The antibody Fv in this study covered a patch of the PRC-barrel domain protein from Nocardia alba where helices, bearing both nonpolar and charged side chains, lie beside loops and a proline-rich C-terminal tail. All structures and effects described here were computed, by predicting each complex and assessing its interface, and none was measured.

Target sequence: MVPGRIQIRNRSRSDFEFDSRSLAFTTTTLSAGTVIPMKPPAIGYLRRDISGVAQSWDETQIRSLAERLGYRFTKTVVFSDRTADPIGRLLDVVITTEAAAIVTPSLTHLGTDLPHRIVAACDIITVTPEFTHTRTLPAMPA

Starting Fv: VH: EVQLVESGGGLVQPGGSLRLSCAASGLTFSRGAMSWVRQAPGKGLEWVSVFWADGNTNNADSVKGRFTISRDNSKNTLYLQMNSLRAEDTAVYYCARSHPLGLFYVWGQGTTVTVSS VL: DIQMTQSPSSLSASVGDRVTITCRASQSISSYLNWYQQKPGKAPKLLIYATDIVFSGVPSRFSGSGSGTDFTLTISSLQPEDFAIYYCQEYDSSTKKFTFGPGTKVDIK

The predicted pose of the binder on its target:
Amino acid sequence: MVPGRIQIRNRSRSDFEFDSRSLAFTTTTLSAGTVIPMKPPAIGYLRRDISGVAQSWDETQIRSLAERLGYRFTKTVVFSDRTADPIGRLLDVVITTEAAAIVTPSLTHLGTDLPHRIVAACDIITVTPEFTHTRTLPAMPA
Amino acid sequence: EVQLVESGGGLVQPGGSLRLSCAASGLTFSRGAMSWVRQAPGKGLEWVSVFWADGNTNNADSVKGRFTISRDNSKNTLYLQMNSLRAEDTAVYYCARSHPLGLFYVWGQGTTVTVSS
Amino acid sequence: DIQMTQSPSSLSASVGDRVTITCRASQSISSYLNWYQQKPGKAPKLLIYATDIVFSGVPSRFSGSGSGTDFTLTISSLQPEDFAIYYCQEYDSSTKKFTFGPGTKVDIK
């Protein structure tokens, strides 16, 4: 039996050494025995019932913002107003993908308030207004 | 598919030393935290040590000063150096991928350490 | 350090039964209480995290609840593969320590 199984892309804290800026990014050069740090993974998130006719635009904007800020954009999660337990399901995706951030068109897609369970696990980045809600649990001990 | 494989367990006398290894695959090793969790025969689970992604560590009080967790990112390998071993350190030692939410979501199959004279 | 207790320490139940396992912390903890299942000779596996979120691939008959010091794992209709030992576990971000409960053994009646 295989103990524990996760289909995930790793995440990392990265300094902004790619052309887009947000938090500090770490640059690494190739050498023998050195692992090149990958860009931190980010997932997109939106509610299609909120985006409406603008869904394609919203998907483009969240990917573009994530890439400009130096993330590796992996996929967009799309829920609707009929999705059961949307915060729990989104958190499961955050854990299994080891996402460093979620990028969303606005906080409205996540409900009326910043979801504390999600921002505990990763940054939440909005397009409108363009803002980063820094995760409350550090990747490293405080 | 993510896999964690522990090795280096064995029989050792009290006061002796042993180094455990955990080889990881299917993930970006350096970006996440790793832990050792042990289980004495017939007993429950006990967290032993964590190596956070930023390089900070913490040990359980029961092993503090005797055990040292470390990692080699170029080999995707976590280590546990165990010194001054005692009979109560006898256990199966699991490697686990830790999350900042304080959970262990990937586990290895374990390696057995027996401390006996 | 936070101590965790579990109740009962063991139980016997029949397939189809509703099973409830309780975890109690010595101090109030956040919603970051997790549950694991362990079968003989196997590594633990994550069932529930953040008190009430069912982990990927875990059957919906498993659910979690609680707050403060008291937390509950429920199996709505026990299946033959559910006979195992169940552990709760918390993480204290202030001390950076992880603590497991002592476990609850679920056996066939």

Binder residues are marked HC (heavy chain) or LC (light chain), and unmarked residues belong to the target. Numbering runs sequentially along each chain. Each round made one change to the best design so far, called the reference.

## Round 1: LC K96F

Against the target, the LC K96F variant was predicted to perform on par with the reference. The lysine, in CDR-L3, had rested against P141 in the target's tail, and phenylalanine did the same in a shifted pose. A lysine's hydrocarbon stem and an aromatic ring can both cover a proline, which may explain the tie. The starting design remained the reference.

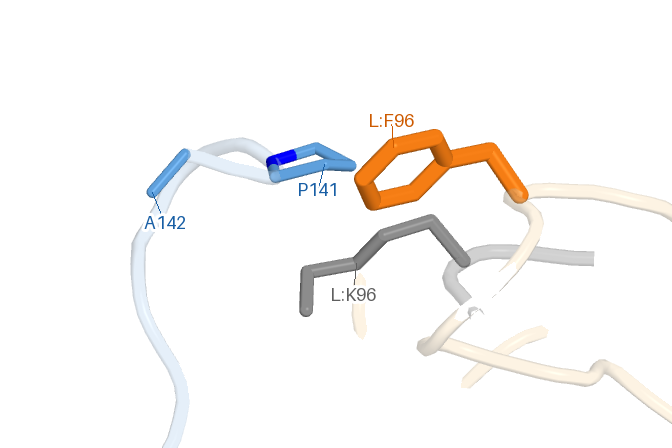
LC K96F near P141 and A142, with the old side chain in gray, the new one in orange and target residues in blue. The close-ups each come from a single predicted structure, whose polar contacts are dashed; some don't hold up in repeat predictions, and the text doesn't count them.

## Round 2: LC Y32W

The modelled complex with the binder bearing LC Y32W was likely tighter than with the reference. In CDR-L1, the tyrosine had only grazed H116, whereas tryptophan packed against the helical residue L91. As the binder resettled, HC L103 met I95 and HC L101 left L91. The larger indole ring probably reached nonpolar surface that tyrosine had left unused. This variant became the reference.

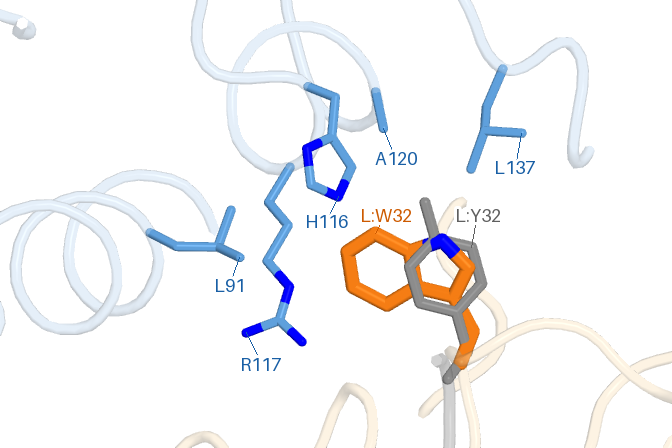
LC Y32W among target residues L91, H116, R117, A120 and L137.

## Round 3: LC F55L

The LC F55L variant was expected to lose a great deal of affinity. The phenylalanine of CDR-L2 had lain against T96, but leucine lost that contact and only brushed D92. The pose moved, giving LC S56 a new hydrogen bond to D92 and separating HC T28 from M38. Being nonpolar was apparently insufficient here, and the reach and flat face of the ring seemed to matter. Phenylalanine stayed.

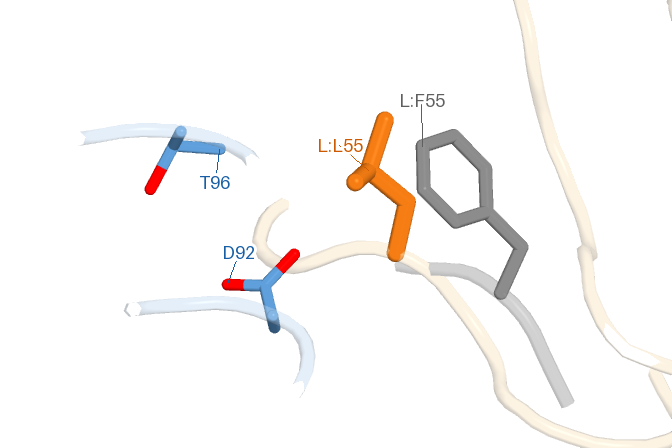
LC F55L beside target residues D92 and T96.

## Round 4: LC Y49M

In essence, LC Y49M left predicted binding where it was. This framework tyrosine had packed against L91, D92 and I95 while hydrogen bonding to both the backbone and side chain of D92. Methionine preserved the packing without those bonds.

Elsewhere, HC L101 and LC W32 gained contact with P138, while HC L103 left I95 and LC A50 lost a backbone hydrogen bond to R117. Either nonpolar coverage was the tyrosine's main contribution or the gains offset the losses. The reference was unchanged.

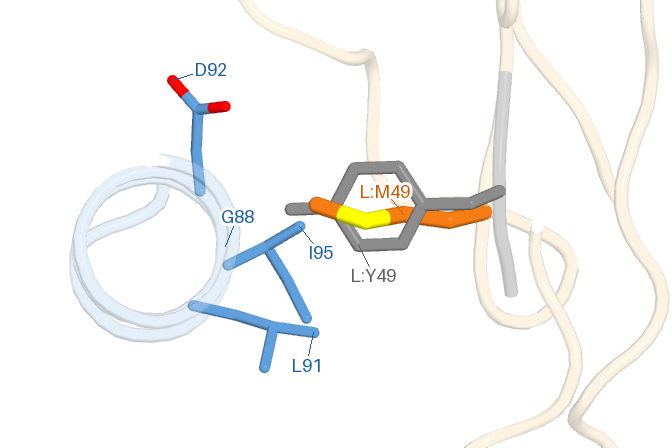
LC Y49M with target residues G88, L91, D92 and I95.

## Round 5: LC D52I

With LC D52I in place, computed binding was far weaker than for the reference. The aspartate in CDR-L2 had formed a salt bridge with R117, a residue that isoleucine scarcely reached. In the altered pose, LC W32 picked up A120, but the bond from LC A50 to R117 and the contact of HC T28 with M38 disappeared. A hydrocarbon side chain cannot balance an arginine's charge, and this was the likely cost. The change was discarded.

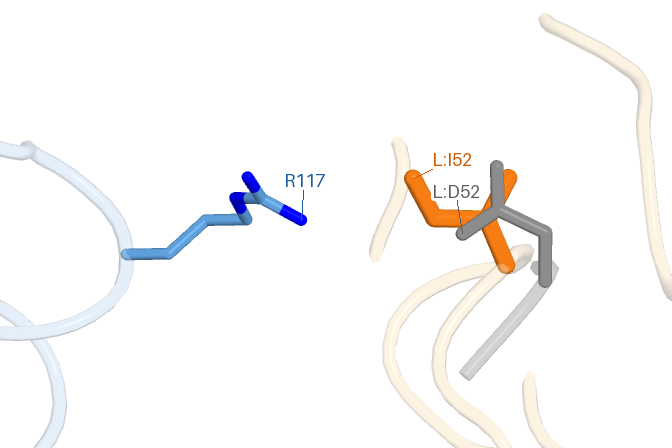
LC D52I opposite target residue R117.

## Round 6: LC D52Q

Judged against the reference, the LC D52Q variant's predicted hold on the target was looser. Glutamine also gave up the salt bridge and made only glancing contact with R117. Again LC W32 gained A120 and LC A50 lost its bond. The penalty was smaller than with isoleucine, perhaps because an amide is more at ease beside a charge. Together, these rounds suggested that the position needed a negative charge, and aspartate was retained.

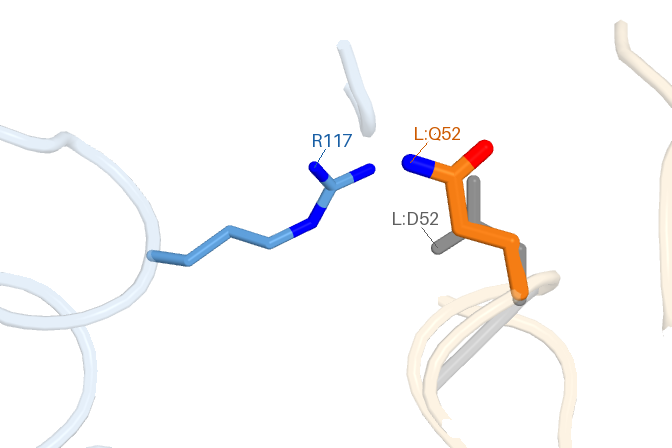
LC D52Q opposite target residue R117.

## Round 7: HC R97N

The HC R97N variant was predicted to perform far worse than the reference. At the base of CDR-H3, the arginine had made a salt bridge with the loop residue E98, which the shorter, neutral asparagine reduced to a hydrogen bond.

The effects spread to HC R31, which left P41, contacted A100 and the backbone of A99, and came close to the like charge of R135. The bond between LC A50 and R117 was also lost. Weaker pairing with E98 and the new repulsion may both have contributed. Arginine was kept.

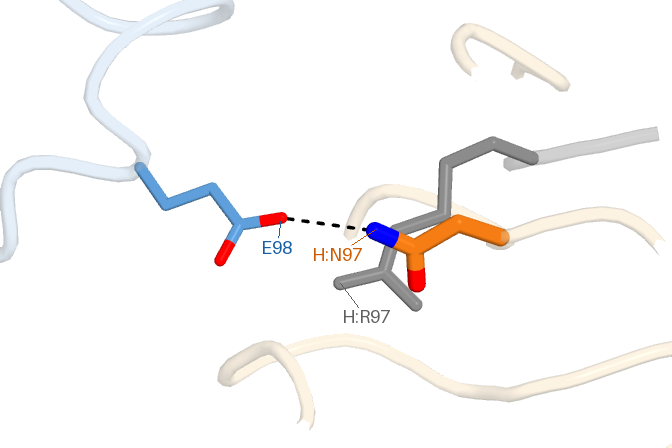
HC R97N facing target residue E98.

## Round 8: LC Y91F

The complex bearing LC Y91F was likely no different in predicted strength from the reference. The CDR-L3 tyrosine had packed against M140, while phenylalanine, lacking the hydroxyl, found no lasting contact in the shifted pose. This contact with the tail therefore seemed to contribute little. The reference stood.

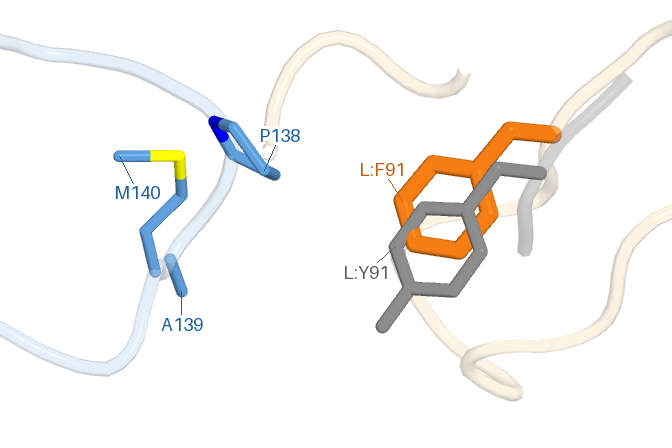
LC Y91F near target residues P138, A139 and M140.

## Round 9: HC L103Y

The HC L103Y variant was expected to lose affinity sharply. The leucine in CDR-H3 had sat against I95, a natural pairing of branched nonpolar side chains. With tyrosine, the complex could not be modelled reliably, so there were no trustworthy new contacts to explain the result. Crowding by the larger ring was only one possibility. Leucine remained.

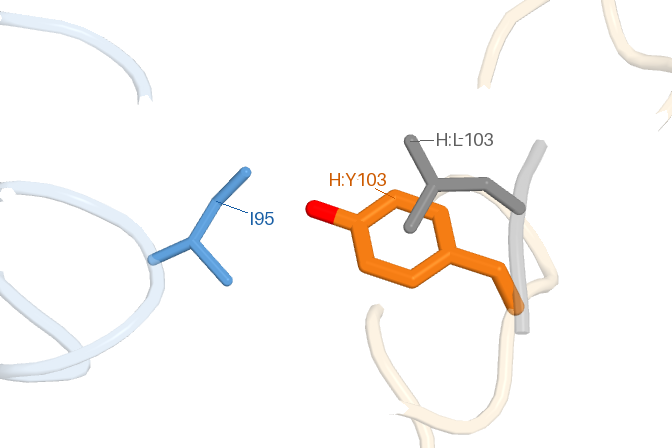
HC L103Y and target residue I95.

## Round 10: HC R97K

The conservative change HC R97K pushed predicted binding downward. Lysine kept the salt bridge with E98, but the pose moved, parting HC T28 from M38 and HC L101 from A120. The loss was milder than with asparagine, consistent with a benefit from positive charge. Arginine's longer reach and flat guanidinium group may also have helped position the heavy chain, and it was again retained.

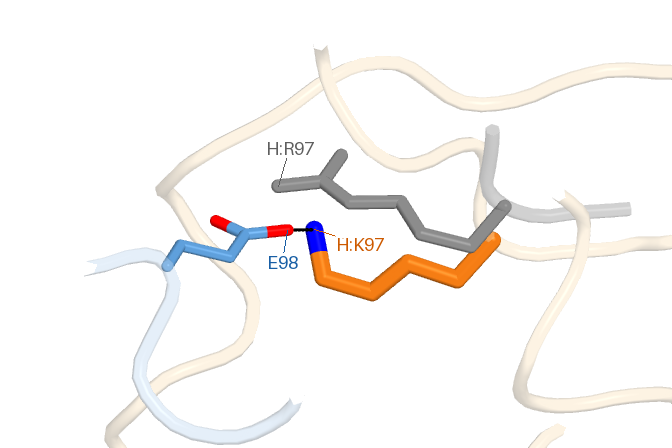
HC R97K facing target residue E98.

## Round 11: HC L101V

With HC L101V in place, modelled binding was stronger than for the reference. This CDR-H3 leucine had touched I95, A120 and A121, and of these the smaller valine kept only A121. The contacts alone did not account for the gain, although a compact side chain may have let the loop settle more comfortably against the helices. The variant, which also carried LC Y32W, became the reference.

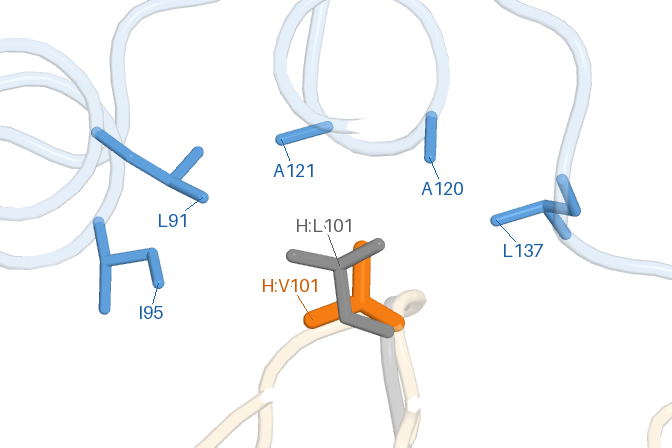
HC L101V among target residues L91, I95, A120, A121 and L137.

## Round 12: HC G32R

Compared with the reference, the HC G32R variant had a far looser predicted hold. The glycine in CDR-H1 had been at the margin of contact with E98. Arginine packed against that glutamate and formed a salt bridge, but it also approached the positive R72, and HC R31 lost P41 as the pose changed. Repulsion and added bulk probably outweighed the new ion pair, especially as HC R97 already offered E98 a partner. Glycine stayed.

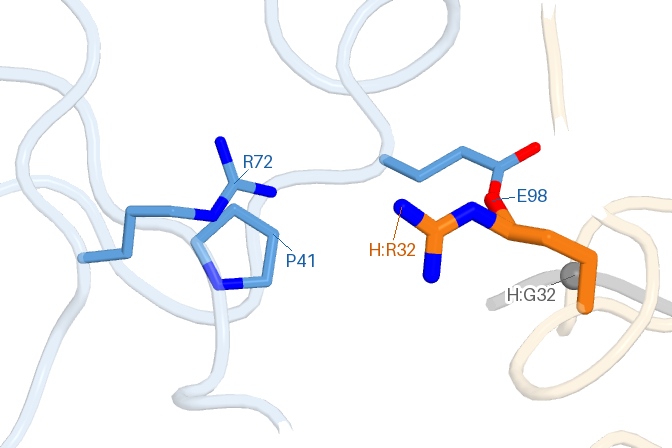
HC G32R with target residues P41, R72 and E98, the old binder being superimposed on the new pose.

## Round 13: HC D54N

The HC D54N variant was predicted to perform about as well as the reference. The aspartate in CDR-H2 had no persistent target contact. Asparagine packed against M140, and after a shift nearby HC N56 hydrogen bonded to the backbone of P141. These additions brought no clear benefit, possibly because a chain end is mobile and costly to pin down. The change was not carried forward.

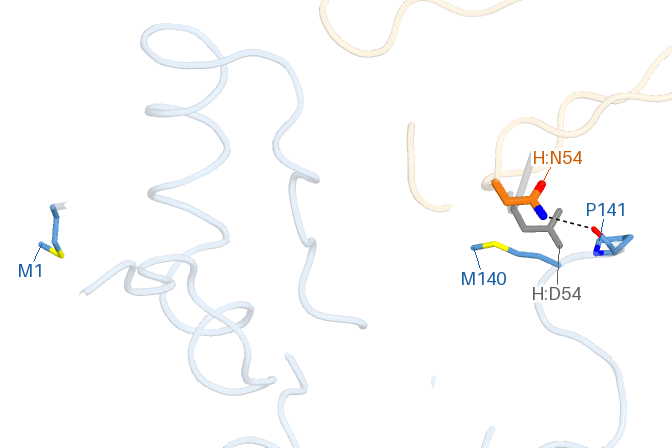
HC D54N with target residues M1, M140 and P141.

## Round 14: HC Y105H

The computed complex bearing HC Y105H was likely about as tight as the reference. The CDR-H3 tyrosine had packed against I95, T96 and E98 and hydrogen bonded to E98. Histidine kept that bond and the packing on I95. Meanwhile HC R31 gained contact with P40, HC R97 with E98 and HC P100 with R135. A smaller polar ring seemed adequate, perhaps helped by these adjustments. Tyrosine remained in the reference.

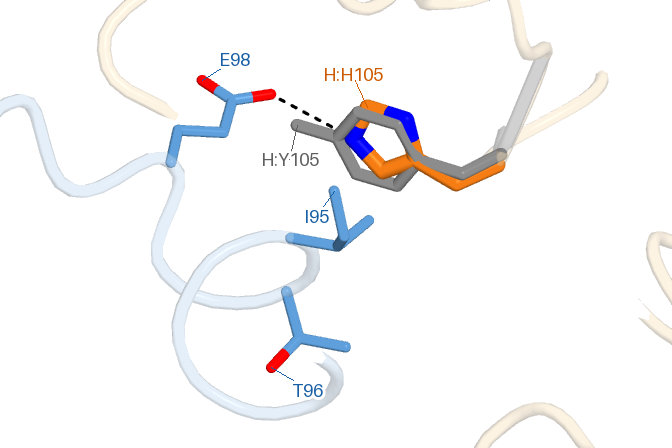
HC Y105H beside target residues I95, T96 and E98.

## Round 15: LC S56M

The LC S56M variant was expected to gain affinity for the target. The CDR-L2 serine had bonded to D92 through its backbone. Methionine preserved that bond in a shifted pose and added packing against D92 and T96, about a helical turn apart. Because the bond did not require serine's hydroxyl, the side chain was presumably free to cover more of the helix. This variant became the reference.

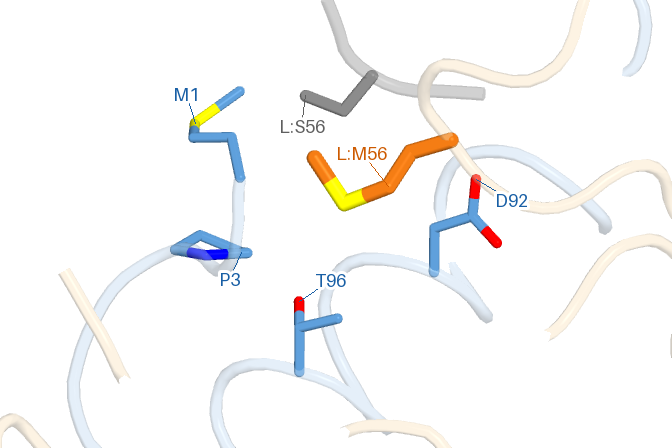
LC S56M with target residues M1, P3, D92 and T96.

## What the predictions favored

The best design combined LC Y32W, HC L101V and LC S56M. It was predicted to bind far better than the starting Fv, and its interface was modelled with confidence.

Final Fv: VH: EVQLVESGGGLVQPGGSLRLSCAASGLTFSRGAMSWVRQAPGKGLEWVSVFWADGNTNNADSVKGRFTISRDNSKNTLYLQMNSLRAEDTAVYYCARSHPVGLFYVWGQGTTVTVSS VL: DIQMTQSPSSLSASVGDRVTITCRASQSISSWLNWYQQKPGKAPKLLIYATDIVFMGVPSRFSGSGSGTDFTLTISSLQPEDFAIYYCQEYDSSTKKFTFGPGTKVDIK

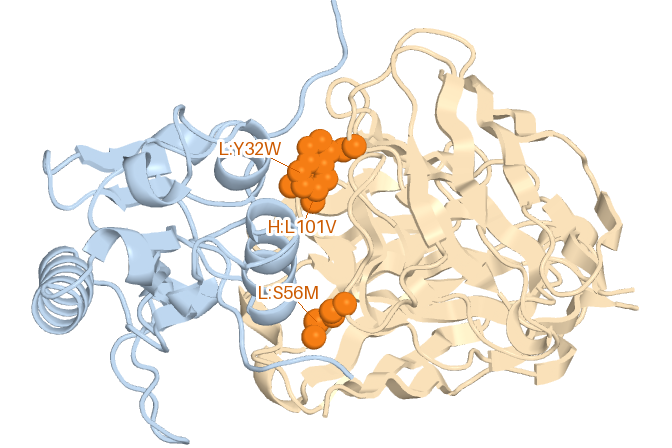
The whole final complex, with the target in pale blue, the binder in pale orange and the side chains that differ from the start as orange spheres.

The predictions favored close nonpolar coverage of the target's helices. This meant a large ring at LC 32, which finally lay against L91, R117, A120 and P138, together with phenylalanine at LC 55 on T96 and methionine at LC 56 along D92 and T96. CDR-H3 was best served by modest aliphatic side chains, valine at HC 101 against A121 and P138 and leucine at HC 103 against I95. The models also favored two charged anchors, aspartate at LC 52 for R117 and arginine at HC 97 for E98.

There was more latitude at LC 49 and HC 105, where methionine and histidine, respectively, kept contact with I95, and changes facing M140 and P141 made little predicted difference. The models argued against neutralizing either anchor, substituting lysine at HC 97, trading the LC 55 ring for leucine, enlarging HC 103 to tyrosine, or placing a bulky positive side chain at HC 32 near R72.